# Reading a nanobody interface with a UPF0225 protein, mutation by mutation

The target was the UPF0225 protein MARSALSMR5_03943, or a domain of it, and the binder was a nanobody (VHH).

Target sequence: MAPEITPDDCPCGSRQPYSTCCEPCHQGKPASSPEALMRSRYSAFVLNLTDYLKATWHTSTRPQDLDLTEAPKWVSLQVLSSDEGEHEGTVHFRALYRAGGGWGYLEENSRFVRDDERWYYVSGDTREGTLKPGRNESCPCGSGRKYKACCL

Starting nanobody: QWQLVESGGGLVQAGGSLRLSCTASGRDISTYTMGWYRQTAGNEREWVAYITPVGLINYADSVKGRFTISRDNAKNTVYLQMNSLKPEDTAVYYCAAEEPVLRKLTDADEVDSWGQGTPVTVSS

Backbone model:
């Protein structure tokens, strides 16, 4: 009998278990692509893996500190497109979060570089905003339920 | 109406410490990048520090290691702990909020809301 596996999919939204999706990267495996790195970094934000986030930031753009104690609750990640060259890559994504009783989004065209066989996040063109979902609209969380019956 | 109110400024001897607070009303800071700027007479406002909604923190080189920014979303407040103060830190300190849009985090021209300022004087 196979061991019981918890129903927790990887936070990155790949529909795979964390242990076979982002965890190997968090344990030291180089991300296989810009998209894989971006998904692993999203999961790291969800899981408060600040050392991983700093280590995968290119040194030219790395923030001096991270304090995730007041970070929003990440809800979903949608990868809209990605492109991989030999030494450069991009990922266009949209992430939703809850903060202060409302909804926010982060949409970014992220740039990545590969140095010494490892991908690093450099920077991106970011758009942020708030959402005010209608009570009868689909819930932003992606459940398929109306907002009033889901996350309202 | 969205308002930012700074407090905690004053006169302090070089080497001393002050803690600035900025409390917001009208809107929730939890989705805004919050920061501190400072201004001396005849000069443009100079960026000091920021903290983003997701917890990224940066400081100007002139205050790195001496100043600490933090936020408390439940109190709708952002703080600047200033240690090892120097006479060069003398300025009016402004709390700033930047809407969640695609903007530089260190550019005063991108700030959406300013507080009224709290004077800080560091005597030699």
């Amino acid at each position: 009998m196979a061991p019981e596996i918890t129903p927790d999919d990887c936070p990155c939204g790949s529909r795979q278990p964390y242990s076979t999706c982002c965890e190997p990267c968090h344990q030291g495996k180089p991300a296989s692509s810009p998209e894989a790195l971006m998904r692993s970094r999203y999961s790291a934000f969800v899981l408060n893996l600040t050392d991983y986030l700093k280590a995968t930031w290119h040194t030219s753009t790395r923030p001096q500190d991270l304090d995730l104690t007041e970070a929003p609750k990440w809800v979903s990640l949608q990868v809209l497109s990605s492109d991989e060259g030999e030494h450069e890559g991009t990922v266009h994504f949209r992430a939703l979060y809850r903060a202060g009783g409302g909804w926010g989004y982060l949409e970014e065209n992220s740039r990545f570089v590969r140095d010494d066989e490892r991908w690093y996040y450099v920077s991106g063109d970011t758009r942020e905003g708030t959402l005010k979902p209608g009570r009868n609209e689909s819930c932003p969380c992606g459940s398929g339920r109306k907002y009033k019956a889901c996350c309202l | 109406q969205w308002q930012l109110v700074e407090s905690g400024g004053g006169l302090v001897q070089a080497g001393g410490s002050l803690r600035l607070s900025c409390t917001a009303s009208g809107r929730d800071i939890s989705t805004y990048t919050m920061g501190w700027y400072r201004q001396t007479a005849g000069n443009e406002r100079e960026w000091v520090a920021y903290i983003t909604p997701v917890g990224l923190i940066n400081y100007a080189d002139s205050v790195k290691g001496r100043f600490t920014i933090s936020r408390d979303n439940a109190k709708n407040t952002v703080y600047l702990q200033m240690n090892s103060l120097k006479p060069e830190d003398t300025a009016v300190y402004y709390c700033a909020a930047e809407e969640p849009v695609l903007r530089k985090l260190t550019d005063a021209d991108e700030v959406d809301s300013w507080g009224q300022g709290t004077p800080v004087t560091v005597s030699s």

The site centred on target residues P63 to W74, a stretch of strand and loop, and also included W57, T126 and E128. The nanobody's CDR2 paired its backbone with the target strand from Q64 to D67, framework residues met target Q64 and E70, and CDR3 reached target T126 and E128. Numbering is sequential along each chain and follows no antibody scheme.

All structures and outcomes were computed, with nothing measured in a laboratory. Each round mutated the running best, initially the starting nanobody, and was judged against it.

## Round 1: L56W

The interface after L56W was predicted to be far less stable. In CDR2, L56 had nestled against target W57, P63 and L66, whereas the tryptophan variant could not be placed reliably. Leucine suits such a nonpolar patch, and the much larger indole ring probably did not fit.

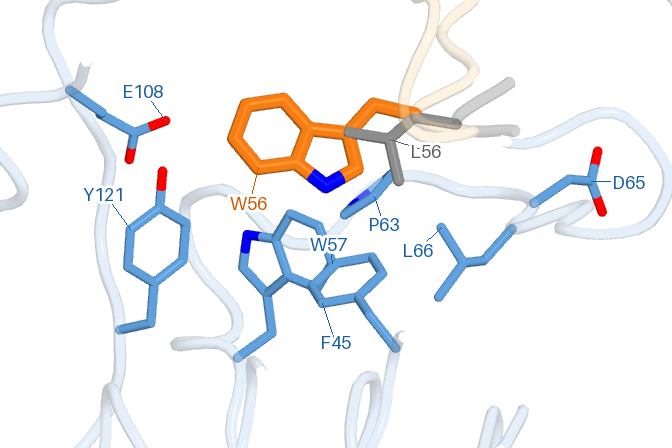
L56W, with the old side chain gray, the new one orange and target residues, including W57, P63 and L66, blue. These views use one predicted model apiece and draw its polar contacts as dashes; the text counts only contacts that most of the models share.

## Round 2: L56Y/L102G

Upon L56Y/L102G, the complex was expected to form far less readily. Tyrosine brought a bulky ring to the patch around target W57, while glycine removed the CDR3 side chain that had rested on target T126. No dependable binding geometry emerged, and either mutation could have been responsible.

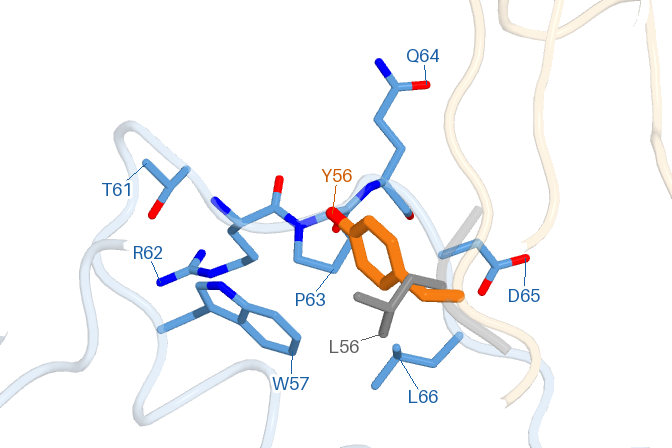
L56Y laid onto the earlier design's pose, near target W57, P63 and L66.

## Round 3: L56Y/I57N

In the L56Y/I57N variant, predicted recognition of the target was poorer. The binder's I57 had made backbone hydrogen bonds with target Q64 and D65 and lain against D65. Asparagine favors an extended strand less than isoleucine does, but with the variant's placement uncertain and tyrosine also present, its share of the loss was unknown.

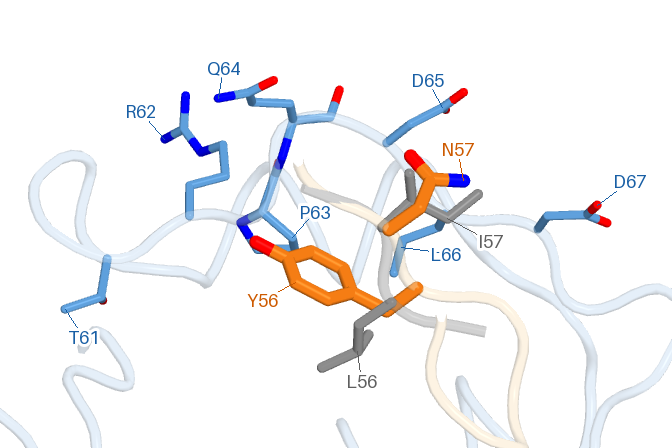
L56Y/I57N laid onto the earlier design's pose, beside target P63, Q64, D65 and L66.

## Round 4: I57Y

Modelled binding under I57Y was severely impaired, and the nanobody found no convincing position on the target. Tyrosine retains the backbone groups that had bonded to target Q64 and D65, so the side chain evidently mattered too. Isoleucine may have offered a fit against target D65 that a long aromatic group could not reproduce.

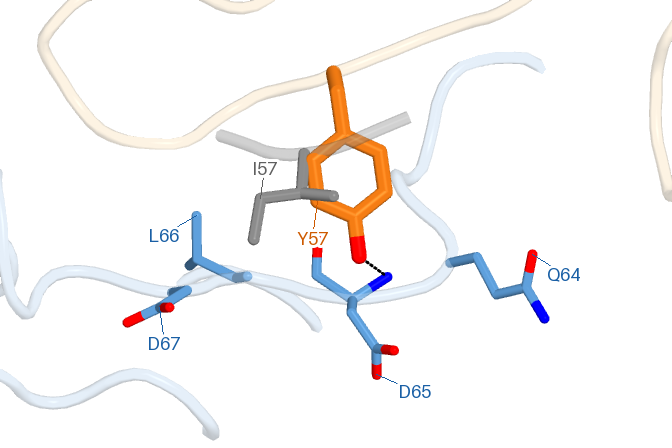
I57Y beside target Q64, D65, L66 and D67.

## Round 5: L56I/V101I

With L56I/V101I introduced, the computed verdict for binding was improvement, and this variant became the running best. The binder's I56 still leaned on target W57 and P63, though no longer on L66. In CDR3, I101 only grazed target E128, as valine had. Both mutations preserved aliphatic character, but the contacts did not explain the gain, and neither could be credited alone.

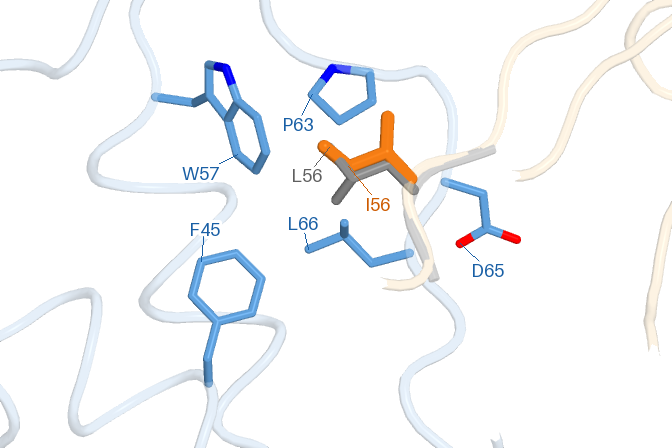
L56I among target F45, W57, P63, D65 and L66.

## Round 6: S30F/N58Q

The S30F/N58Q variant showed greatly reduced predicted binding. S30 in CDR1 had lacked a lasting target contact, while N58 in CDR2 had hydrogen-bonded to the backbone of target Q64. Glutamine's extra length may have misplaced that amide, or phenylalanine may have crowded the interface. The model was too uncertain to tell.

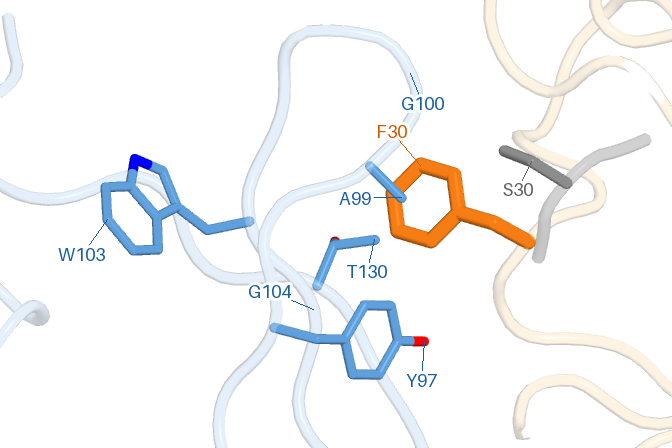
S30F near target Y97, A99 and G100.

## Round 7: S30L/I56Y

After S30L/I56Y, the modelled interface was far less stable, with no trustworthy arrangement of the partners. Leucine replaced a largely unengaged serine, and tyrosine replaced the isoleucine lying on target W57 and P63. Although paired mutations blur the cause, the loss again suggested that binder position 56 had little room for an aromatic ring.

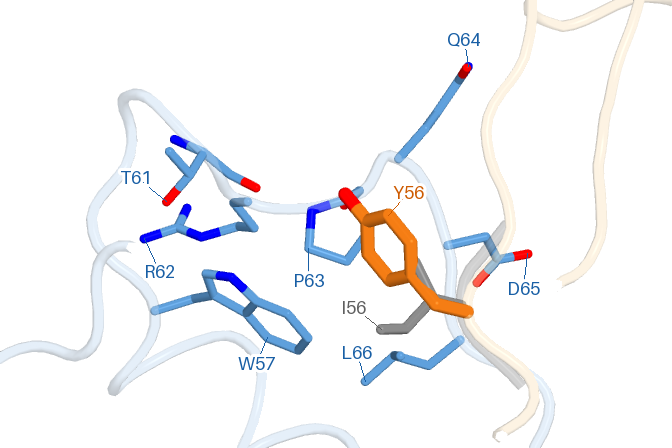
I56Y laid onto the earlier design's pose, near target W57, P63 and L66.

## Round 8: N58V

Upon N58V, the complex was predicted to form much less readily, and its geometry was unresolved. Valine's side chain cannot supply the hydrogen bond that asparagine had made to the backbone of target Q64. Because this mutation came alone, it argued more directly for a polar group at binder position 58.

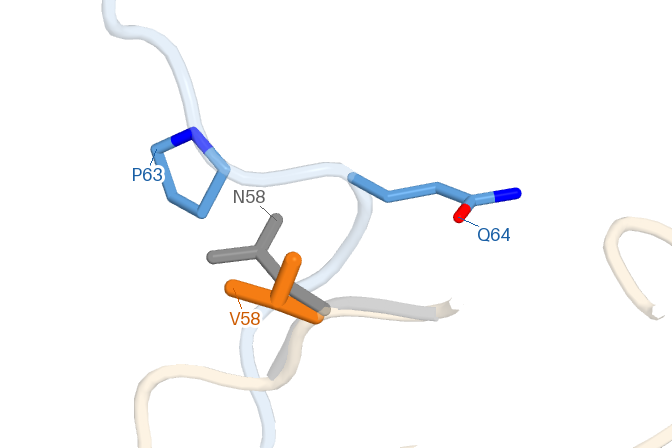
N58V laid onto the earlier design's pose, beside target P63 and Q64.

## Round 9: V54L

In the V54L variant, computed recognition of the target was essentially intact. In the running best, V54 of CDR2 had touched target W74, and leucine reached P72 as well. The added nonpolar contact brought no clear benefit, so valine stayed.

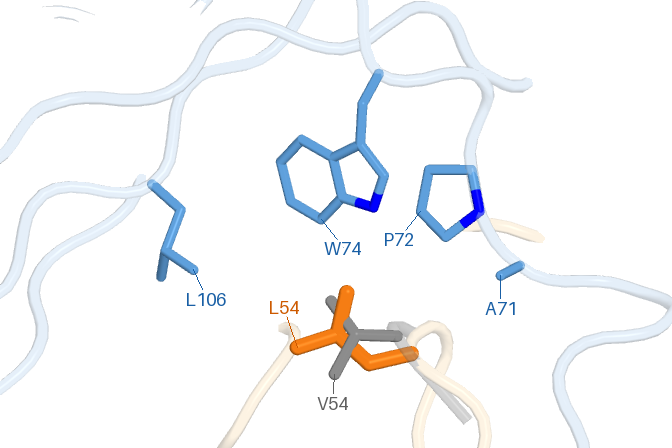
V54L near target A71, P72, W74 and L106.

## Round 10: I57T/L102G

Binding under I57T/L102G was predicted to be heavily impaired. Threonine kept isoleucine's branching but offered less nonpolar surface to target D65, while glycine removed a side chain that had brushed target T126 and E128. The variant had no reliable placement, and the two effects could not be separated.

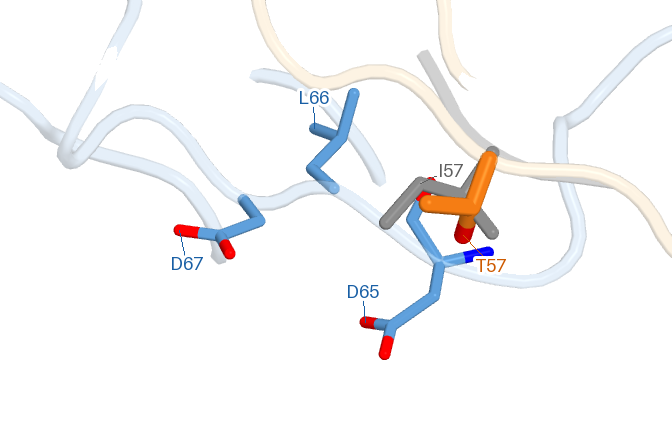
I57T laid onto the earlier design's pose, beside target D65, L66 and D67.

## Round 11: S30I

With S30I introduced, the predicted verdict for binding was no appreciable change. Neither serine nor isoleucine held a persistent target contact, although the binder's P53 now settled against target E128. Position 30 therefore tolerated at least one larger nonpolar residue, but the mutation was not carried forward.

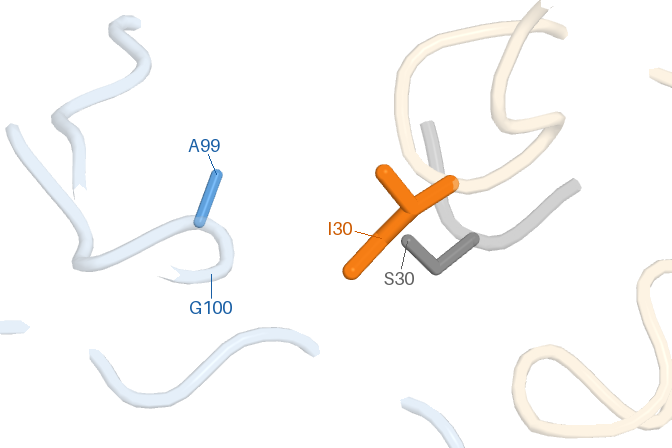
S30I near target A99 and G100.

## Round 12: V54I

The V54I variant showed reduced binding in the model. Isoleucine kept valine's contact with target W74 and added target F45, so touching more residues was no guarantee of a better fit. Since the equally large leucine had been tolerated, shape was a likelier cause than size.

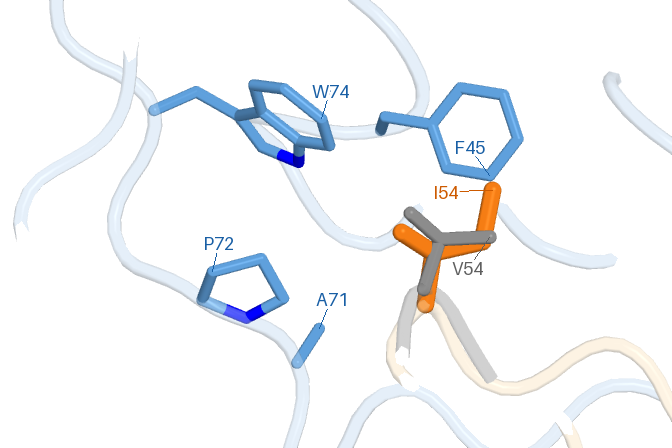
V54I among target F45, A71, P72 and W74.

## Round 13: G55R

The interface after G55R was expected to be far less stable. G55 in CDR2 had shared a backbone hydrogen bond with target D67, whereas the arginine variant gave no credible complex. Despite the acidic target residues nearby, a positive charge did not help, perhaps because this spot required glycine's small size or backbone freedom.

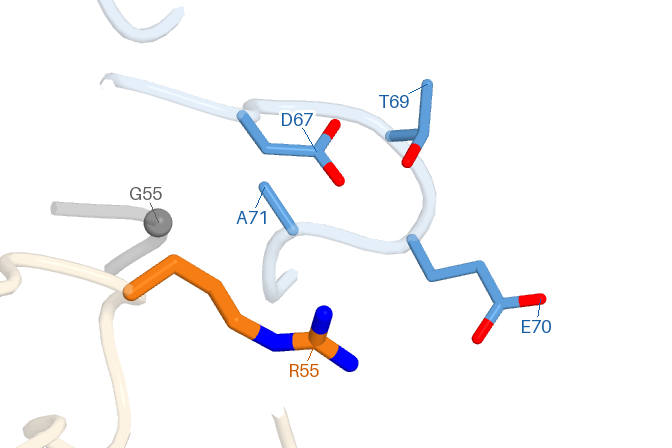
G55R near target D67, T69, E70 and A71.

## Round 14: I57T/N58S

Upon I57T/N58S, the modelled complex formed far less readily and lacked a well-defined arrangement. Both original residues had hydrogen-bonded to the target strand, I57 at Q64 and D65 and N58 at Q64. Serine may have been too short to reach, and threonine may have fitted less snugly, but neither was tested alone.

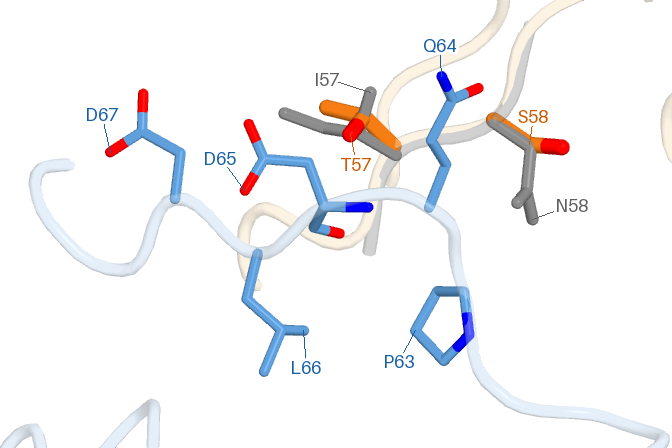
I57T/N58S laid onto the earlier design's pose, along target P63 to D67.

## Round 15: P53A

In the P53A variant, recognition was predicted to be poorer. P53 in CDR2 had only skimmed target E70, A71 and P72, and alanine did likewise while also brushing target E128. These light contacts left the loss unexplained, though proline's rigid ring may have helped hold CDR2 in shape.

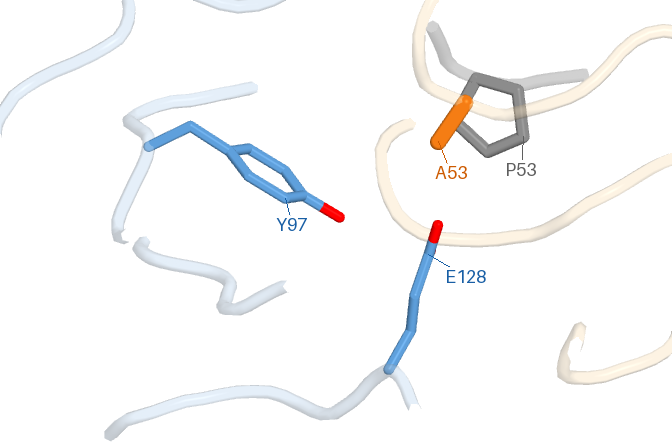
P53A with target Y97 and E128.

## Round 16: P100G

Predicted binding under P100G was greatly improved, making this variant the running best. Binder position 100, in CDR3, made only glancing contact with target E128 before and after. Its neighbour I101, however, gained packing against target W74 and Y97 and a backbone hydrogen bond to target E128. Glycine plausibly freed the loop to seat isoleucine on those aromatic rings.

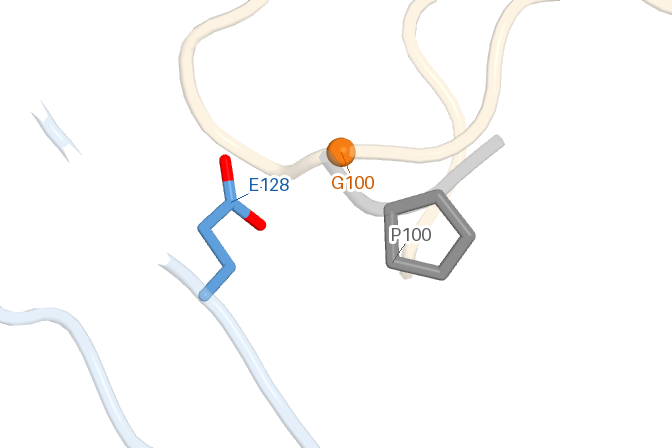
P100G beside target E128.

## Round 17: I101P

With I101P introduced, the computed verdict for binding was severe impairment. I101 had lain against target W74, Y97, L106 and E128, but proline kept only the E128 packing and lacked the backbone NH to donate a hydrogen bond. The binder's L102 gained contact with target T126 but lost its own backbone bond to E128, and the bond from binder S30 to the backbone of target G100 also vanished. Proline probably unseated the loop.

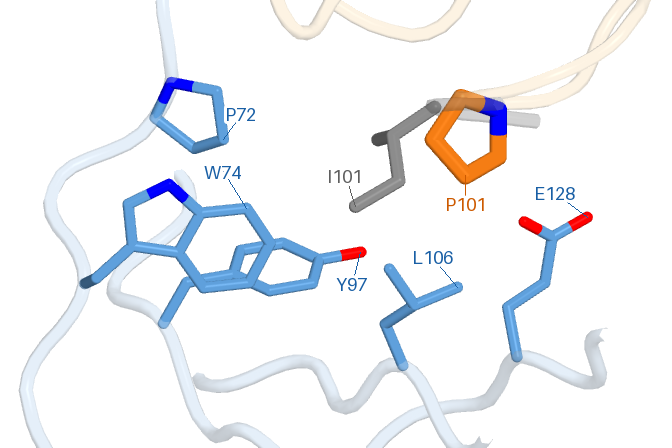
I101P among target P72, W74, Y97, L106 and E128.

## What this target wants from a binder

The best design overall came from round 16. It carried L56I/P100G/V101I and was predicted to bind far better than the start, with a confidently modelled interface.

Final nanobody: QWQLVESGGGLVQAGGSLRLSCTASGRDISTYTMGWYRQTAGNEREWVAYITPVGIINYADSVKGRFTISRDNAKNTVYLQMNSLKPEDTAVYYCAAEEGILRKLTDADEVDSWGQGTPVTVSS

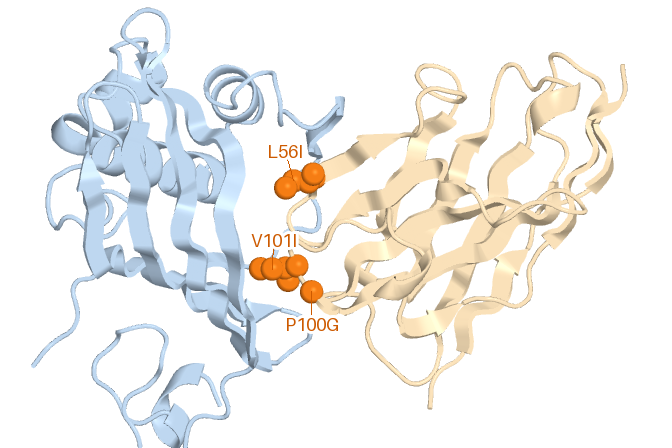
The whole final complex, with the target pale blue, the binder pale orange and side chains that differ from the start as orange spheres.

The predictions favored a CDR2 paired with the target strand from Q64 to D67. On the binder, that meant proline at 53, valine or leucine at 54 against target P72 and W74, glycine at 55, an aliphatic residue at 56 against target W57 and P63, isoleucine at 57 and a hydrogen-bonding asparagine at 58. Binder Y59, K64, R71 and N73 added contacts with target Q64 or E70 but were never varied.

In CDR3, the predictions favored glycine at 100 followed by isoleucine at 101, which covered target W74, Y97 and L106 while the backbones of binder I101 and L102 bonded to target E128.

They disfavored aromatic rings at binder positions 56 and 57, alanine at 53, isoleucine at 54, arginine at 55, valine at 58 and proline at 100 or 101. Small polar residues at 57, glutamine or serine at 58, phenylalanine or leucine at 30 and glycine at 102 appeared only in losing pairs, so the case against each was weaker.